# Nanobody variants against a Caudoviricetes helix-turn-helix DNA binding domain protein

Target sequence: MLNLESQQGRKDPQMNTKTISRRELVKSIAATLEIAQWDAASRVTFCSEELELDGTAYTENEAAEIERCIAADLRAGK

Starting nanobody, numbered sequentially along the chain: QLQLVESGGGLVQPGGSLRLSCEASGFTFTFNLMGWYRQAPGKQRELVAFIFKDGDADYADSVKGRFTISRDNAKNTVYLQMNSLRPEDTAIYYCAAAQRGRGGMYIYWGKGTPVTVSS

Computed backbone of the complex, before any changes:
């Protein structure tokens, strides 16, 4: 049926499905970084707009990009 | 010049209602995030509620079910409907708004509007 070569050319369906809500991402970041919900929400909205991911839900890859953007901002003292 | 102007505070009896407003004056854009903080005498300032540009919102546990945040993007205004008010809601309420800039997020604060809940 499907072979490994055809699967190699496809993105992982879980990685392309918008399964992570903005609300859940904000809560995760607030907990992980031990920062206020407002601060986490602000950082998510800034980074999602920079990455042109203006929505209420994200794929796993999109959430990871937002997290990397936030990490870069924090290293730069932003 | 960006300016946050709160209104609607006052004295109210327990169980009463108030509606706070905060107009963002001098803007040519819509904030990504707006919200309300409060500070009671002798306490730390605490987040009450916040709202995204698209209207999605979140609340402190102490106000869930009693307070509702909303916004009118055309007027660049955020509201806080406060129902079933209790003496512990007594505080100065501050409007807050986050702005995206090229160097990061900036937070603007209003001067505050006092709310007193007392018999």
């Amino acid at each position: 049926m499907l072979n490994l070569e055809s699967q190699q050319g496809r993105k992982d369906p879980q990685m392309n499905t918008k399964t992570i809500s903005r609300r859940e991402l904000v809560k995760s970041i607030a907990a992980t970084l031990e920062i206020a919900q407002w601060d986490a929400a602000s950082r998510v909205t800034f980074c999602s707009e920079e990455l042109e991911l203006d929505g209420t839900a994200y794929t796993e890859n999109e959430a990871a990009e937002i997290e990397r953007c936030i990490a870069a901002d924090l290293r730069a003292g932003k | 010049q960006l300016q946050l102007v709160e209104s609607g505070g006052g004295l109210v009896q327990p169980g009463g209602s108030l509606r706070l407003s905060c107009e963002a004056s001098g803007f040519t854009f819509t904030f990504n995030l707006m919200g309300w903080y409060r500070q009671a005498p002798g306490k730390q300032r605490e987040l009450v509620a916040f709202i995204f540009k698209d209207g999605d919102a979140d609340y402190a546990d102490s106000v869930k079910g009693r307070f509702t945040i909303s916004r009118d993007n055309a007027k660049n205004t955020v509201y806080l409907q406060m129902n079933s008010l209790r003496p512990e809601d007594t505080a100065i309420y501050y409007c807050a708004a986050a702005q995206r800039g090229r160097g990061g997020m900036y937070i603007y604060w209003g001067k505050g509007t006092p709310v007193t809940v007392s018999s």

All structures and binding effects described here were computed, and none was measured.

## 1. A96Y

Following A96Y, the binder was predicted to bind far less tightly than the starting design, which remained the template. A96 in CDR3 had rested against target W38, and the variant could not be placed reliably. Tyrosine was probably too large for the space beside that ring.

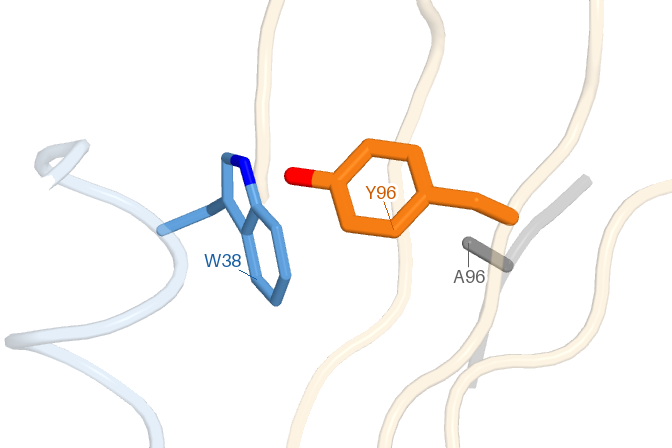
A96Y beside target W38, with the old side chain gray, the new one orange and the target blue. The close-ups each come from a single predicted structure, whose polar contacts are dashed; only those that persist from model to model count as bonds in the text.

## 2. G104R

Bearing G104R, the binder was expected to bind less strongly, and the edit was dropped. G104 in CDR3 had only grazed target F46 and K78. Arginine gave no dependable complex, perhaps because it added bulk and positive charge near that lysine or restricted the loop.

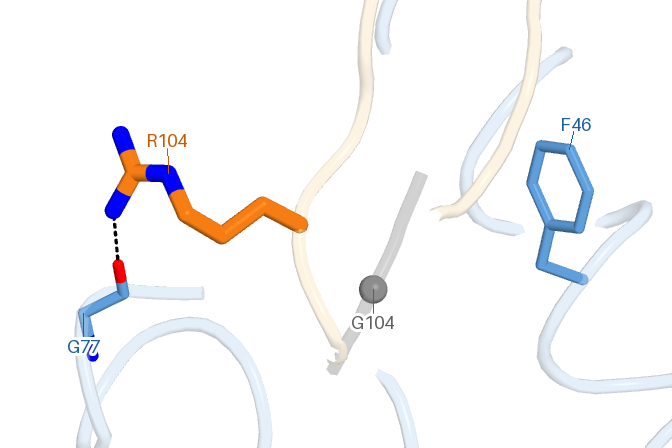
G104R with target F46 and G77.

## 3. N32G

With N32G, the modelled binder appeared to bind far more tightly and became the template. N32 in CDR1 had leaned on target T45 and hydrogen-bonded to target E49, whereas glycine only brushed them. Elsewhere, binder D56 gained packing against target R23, and binder M105 against target R43. Removing the side chain may have let the other loops settle closer, outweighing the lost bond.

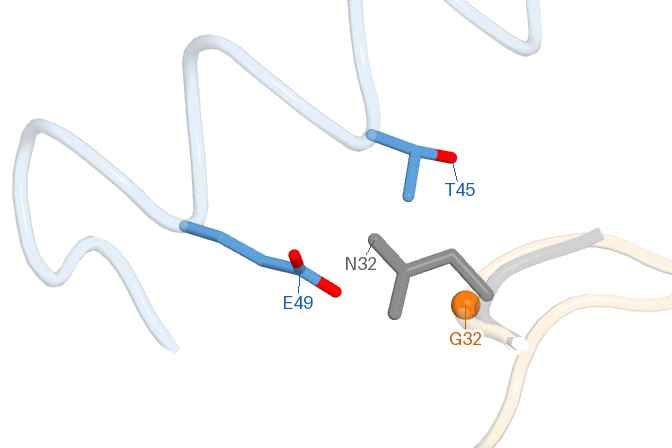
N32G with target T45 and E49.

## 4. F50A+G103W

Following F50A+G103W, predicted binding was far weaker, so the template stood. F50 in CDR2 had covered target W38 and A41, while G103 in CDR3 had skimmed target G77 and K78. No reliable placement emerged. Losing aromatic packing was a plausible cause, although this pair did not separate the two effects.

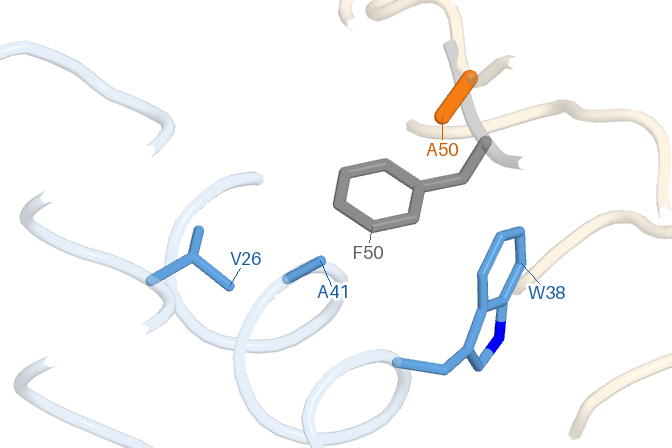
F50A with target V26, W38 and A41.

## 5. A96W

Bearing A96W, the binder was computed to bind far less strongly and was set aside. The new CDR3 tryptophan still met target W38, but framework residues Y37 and L47 lost their packing on that ring, and binder D56 lost its packing on target R23. Gains, including a hydrogen bond from binder Y37 to target W38, did not compensate. As with tyrosine, bulk here probably disturbed the pocket.

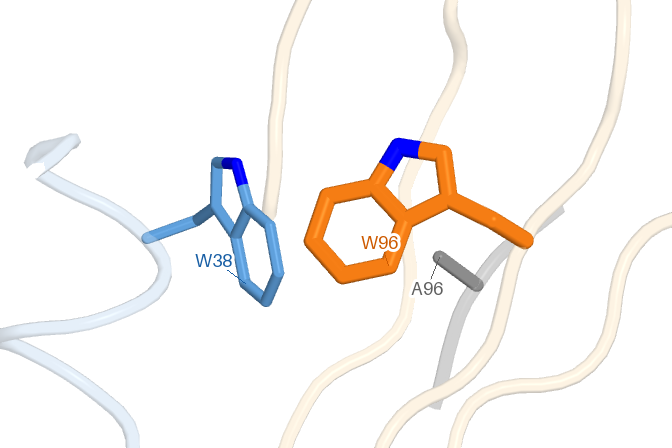
A96W with target W38.

## 6. G35D+D56T

With G35D+D56T, the binder appeared far weaker in the prediction, and neither edit was kept. G35 in CDR1 had lightly touched target W38, while D56 in CDR2 had formed salt bridges with target R22 and R23. The variant had no trustworthy bound structure. Burying a charge near the tryptophan, removing one near the arginines, or both could have been responsible.

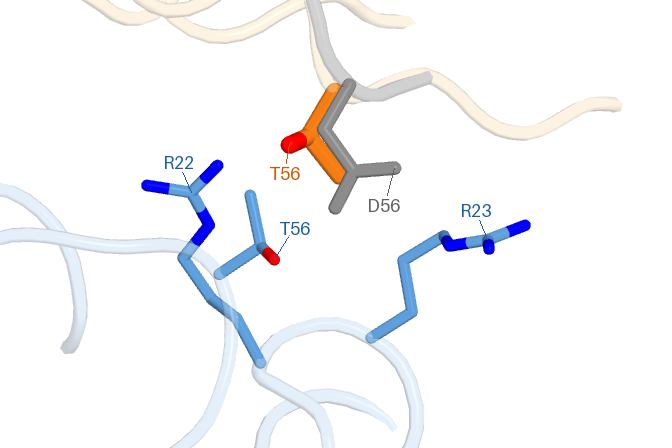
Binder D56T laid onto the template's pose, with target R22, R23 and T56.

## 7. A57G+G104E

Following A57G+G104E, the binder was predicted to bind about as tightly as the template, which was retained. G57 in CDR2 made a backbone hydrogen bond to target R23, which alanine had only grazed. E104 in CDR3 found no lasting partner, and binder R100 lost its salt bridge to target E50. Gain and loss may have cancelled.

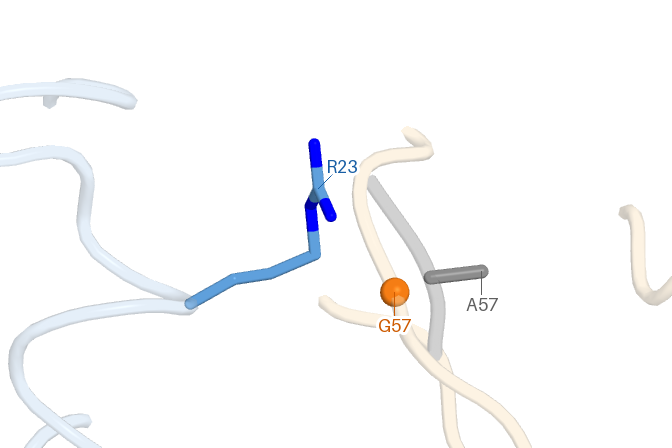
A57G with target R23.

## 8. L33Y+M105Y

Bearing L33Y+M105Y, the binder was expected to bind far less strongly, and the pair was discarded. L33 in CDR1 had fitted against target W38, A41 and S42, and M105 in CDR3 against target S42, R43 and F46. The variant's placement was uncertain. Either tyrosine might have crowded the target helix where an aliphatic side chain had fitted.

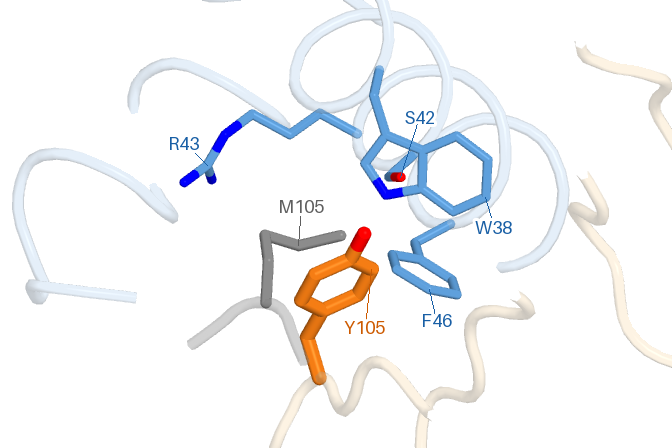
M105Y laid onto the template's pose, with target W38, S42, R43 and F46.

## 9. F31I+D56E

With F31I+D56E, the modelled binder appeared to bind more tightly, and both edits entered the template. Position 31 in CDR1 had no stable target contact before or after. E56 in CDR2 preserved the salt bridges to target R22 and R23. Binder K53 gained a salt bridge to target E49, while binder D58 lost contacts with target R23 and K27. The longer acid may have reached the arginines more comfortably, but neither edit could be credited alone.

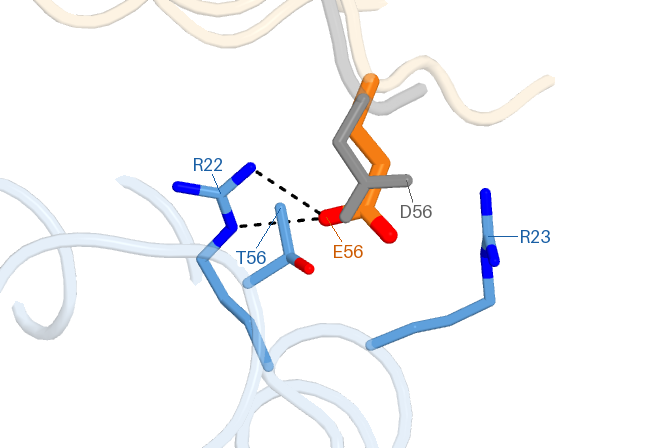
Binder D56E with target R22, R23 and T56.

## 10. G104H

Following G104H, the binder was predicted to bind less tightly, leaving the template unchanged. This CDR3 position traded a faint contact with target K78 for one with target G77, which did not explain the loss.

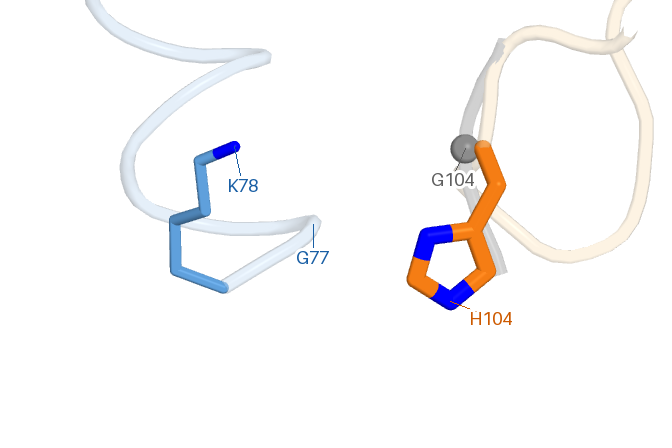
G104H with target G77 and K78.

## 11. G104N

Bearing G104N, the binder was computed to bind far less strongly and was not kept. Yet asparagine packed against target K78, which glycine had hardly reached, and binder E56 gained packing on target R22. The contacts offered no explanation. CDR3 may have preferred glycine's flexibility, although glutamate had been tolerated here alongside A57G.

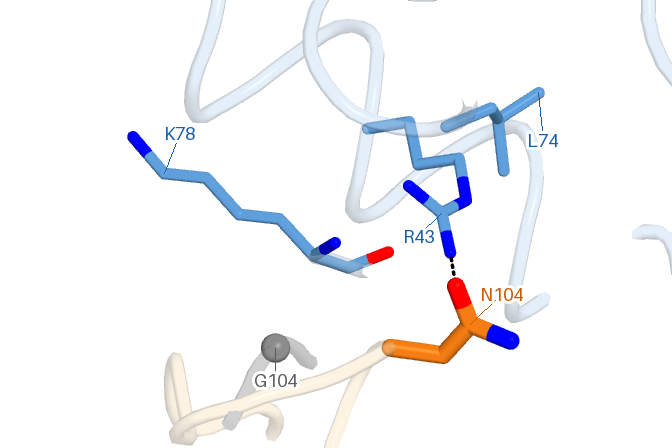
G104N with target R43, L74 and K78.

## 12. I107D

With I107D, the binder appeared to bind more tightly in the model and became the template. I107 in CDR3 had lain against target W38. Aspartate kept that packing and added a hydrogen bond, plausibly satisfying the indole NH. Binder D58 also regained packing on target R23 and its salt bridge to target K27, while binder F52 lost packing on target A41.

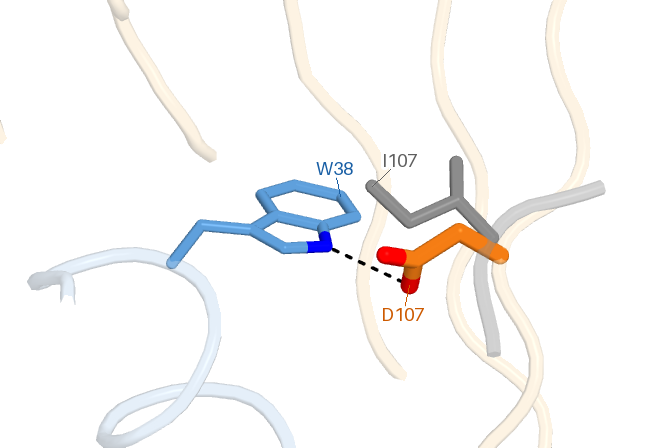
I107D with target W38.

## 13. G103W

Following G103W, predicted binding was about as tight as the template's, and the edit was not adopted. Like glycine, this CDR3 tryptophan scarcely reached target G77 and K78. Its neutrality pointed to F50A as the likelier problem in variant 4, though the template had since changed.

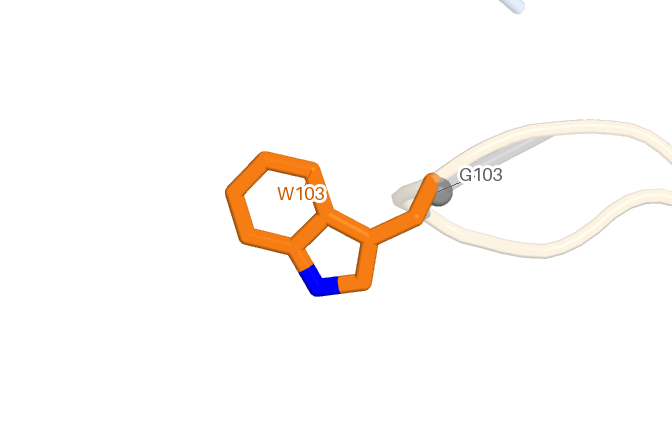
G103W, with no target residue near enough to be drawn.

## 14. M34Y

Bearing M34Y, the binder was expected to bind with roughly unchanged strength, so the template stayed. Both residues at this CDR1 position made only marginal contact with target W38, suggesting that the side chain contributed little to the interface.

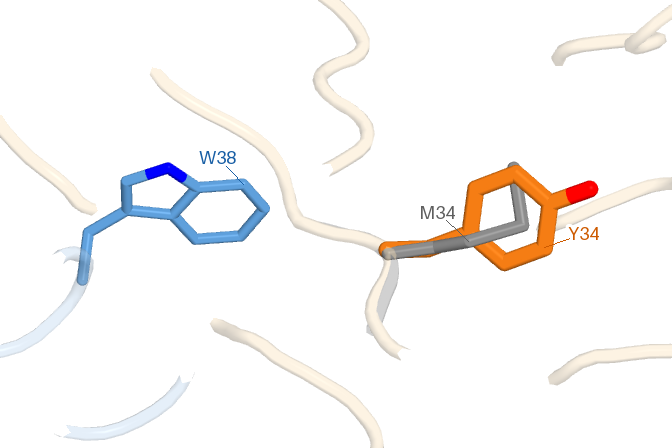
M34Y with target W38.

## 15. A98I

With A98I, the modelled binder appeared to bind less tightly, and alanine was retained. The CDR3 isoleucine kept contact with target W38 and also reached target S42, but binder D107 lost its packing on the tryptophan. The branched side chain may have displaced a more useful neighbour.

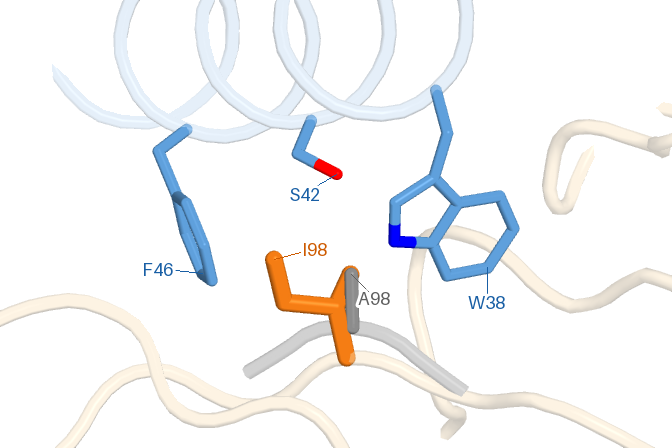
A98I with target W38, S42 and F46.

## 16. D107W

Following D107W, the binder was predicted to bind far less tightly, and aspartate stayed. The CDR3 tryptophan lay against target W38 and D39 and hydrogen-bonded to target S42, but the hydrogen bond to target W38 disappeared. Since isoleucine had also trailed aspartate, a small acceptor probably suited this site better than hydrophobic bulk.

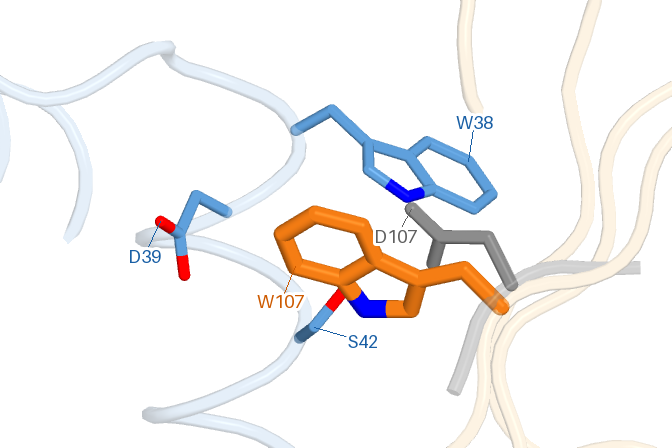
D107W with target W38, D39 and S42.

## Final design

The best design was variant 12, carrying F31I+N32G+D56E+I107D. It was predicted to bind far more tightly than the start, with a confidently modelled interface.

Final sequence: QLQLVESGGGLVQPGGSLRLSCEASGFTFTIGLMGWYRQAPGKQRELVAFIFKDGEADYADSVKGRFTISRDNAKNTVYLQMNSLRPEDTAIYYCAAAQRGRGGMYDYWGKGTPVTVSS

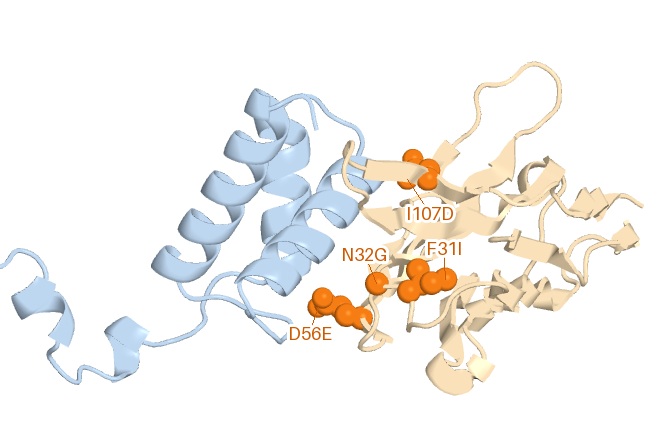
The final complex, with the target pale blue, the binder pale orange and side chains that differ from the start as orange spheres.

## What this target wants from a binder

The predictions favored a close-fitting pocket around target W38, lined by hydrophobic binder residues L33, Y37, L47 and F50. Small alanines at binder positions 96 and 98 left room for the ring, and a compact hydrogen-bond acceptor at 107 complemented it. Farther along the helix, they favored glycine at binder position 32, with flexible binder M105 lying across target S42, R43 and F46.

Complementary charges flanked this core. Acidic binder residues D54, E56 and D58 faced target R22, R23 and K27, while binder K53 paired with target E49, and binder R100 with target E50 and D73.

The predictions argued against bulk at binder positions 96, 98 and 107, and against arginine, histidine or asparagine at 104. F50A, G35D, D56T, L33Y and M105Y also looked risky, although each was tried only in a pair. Enlarging binder residues 34 or 103 brought no predicted benefit.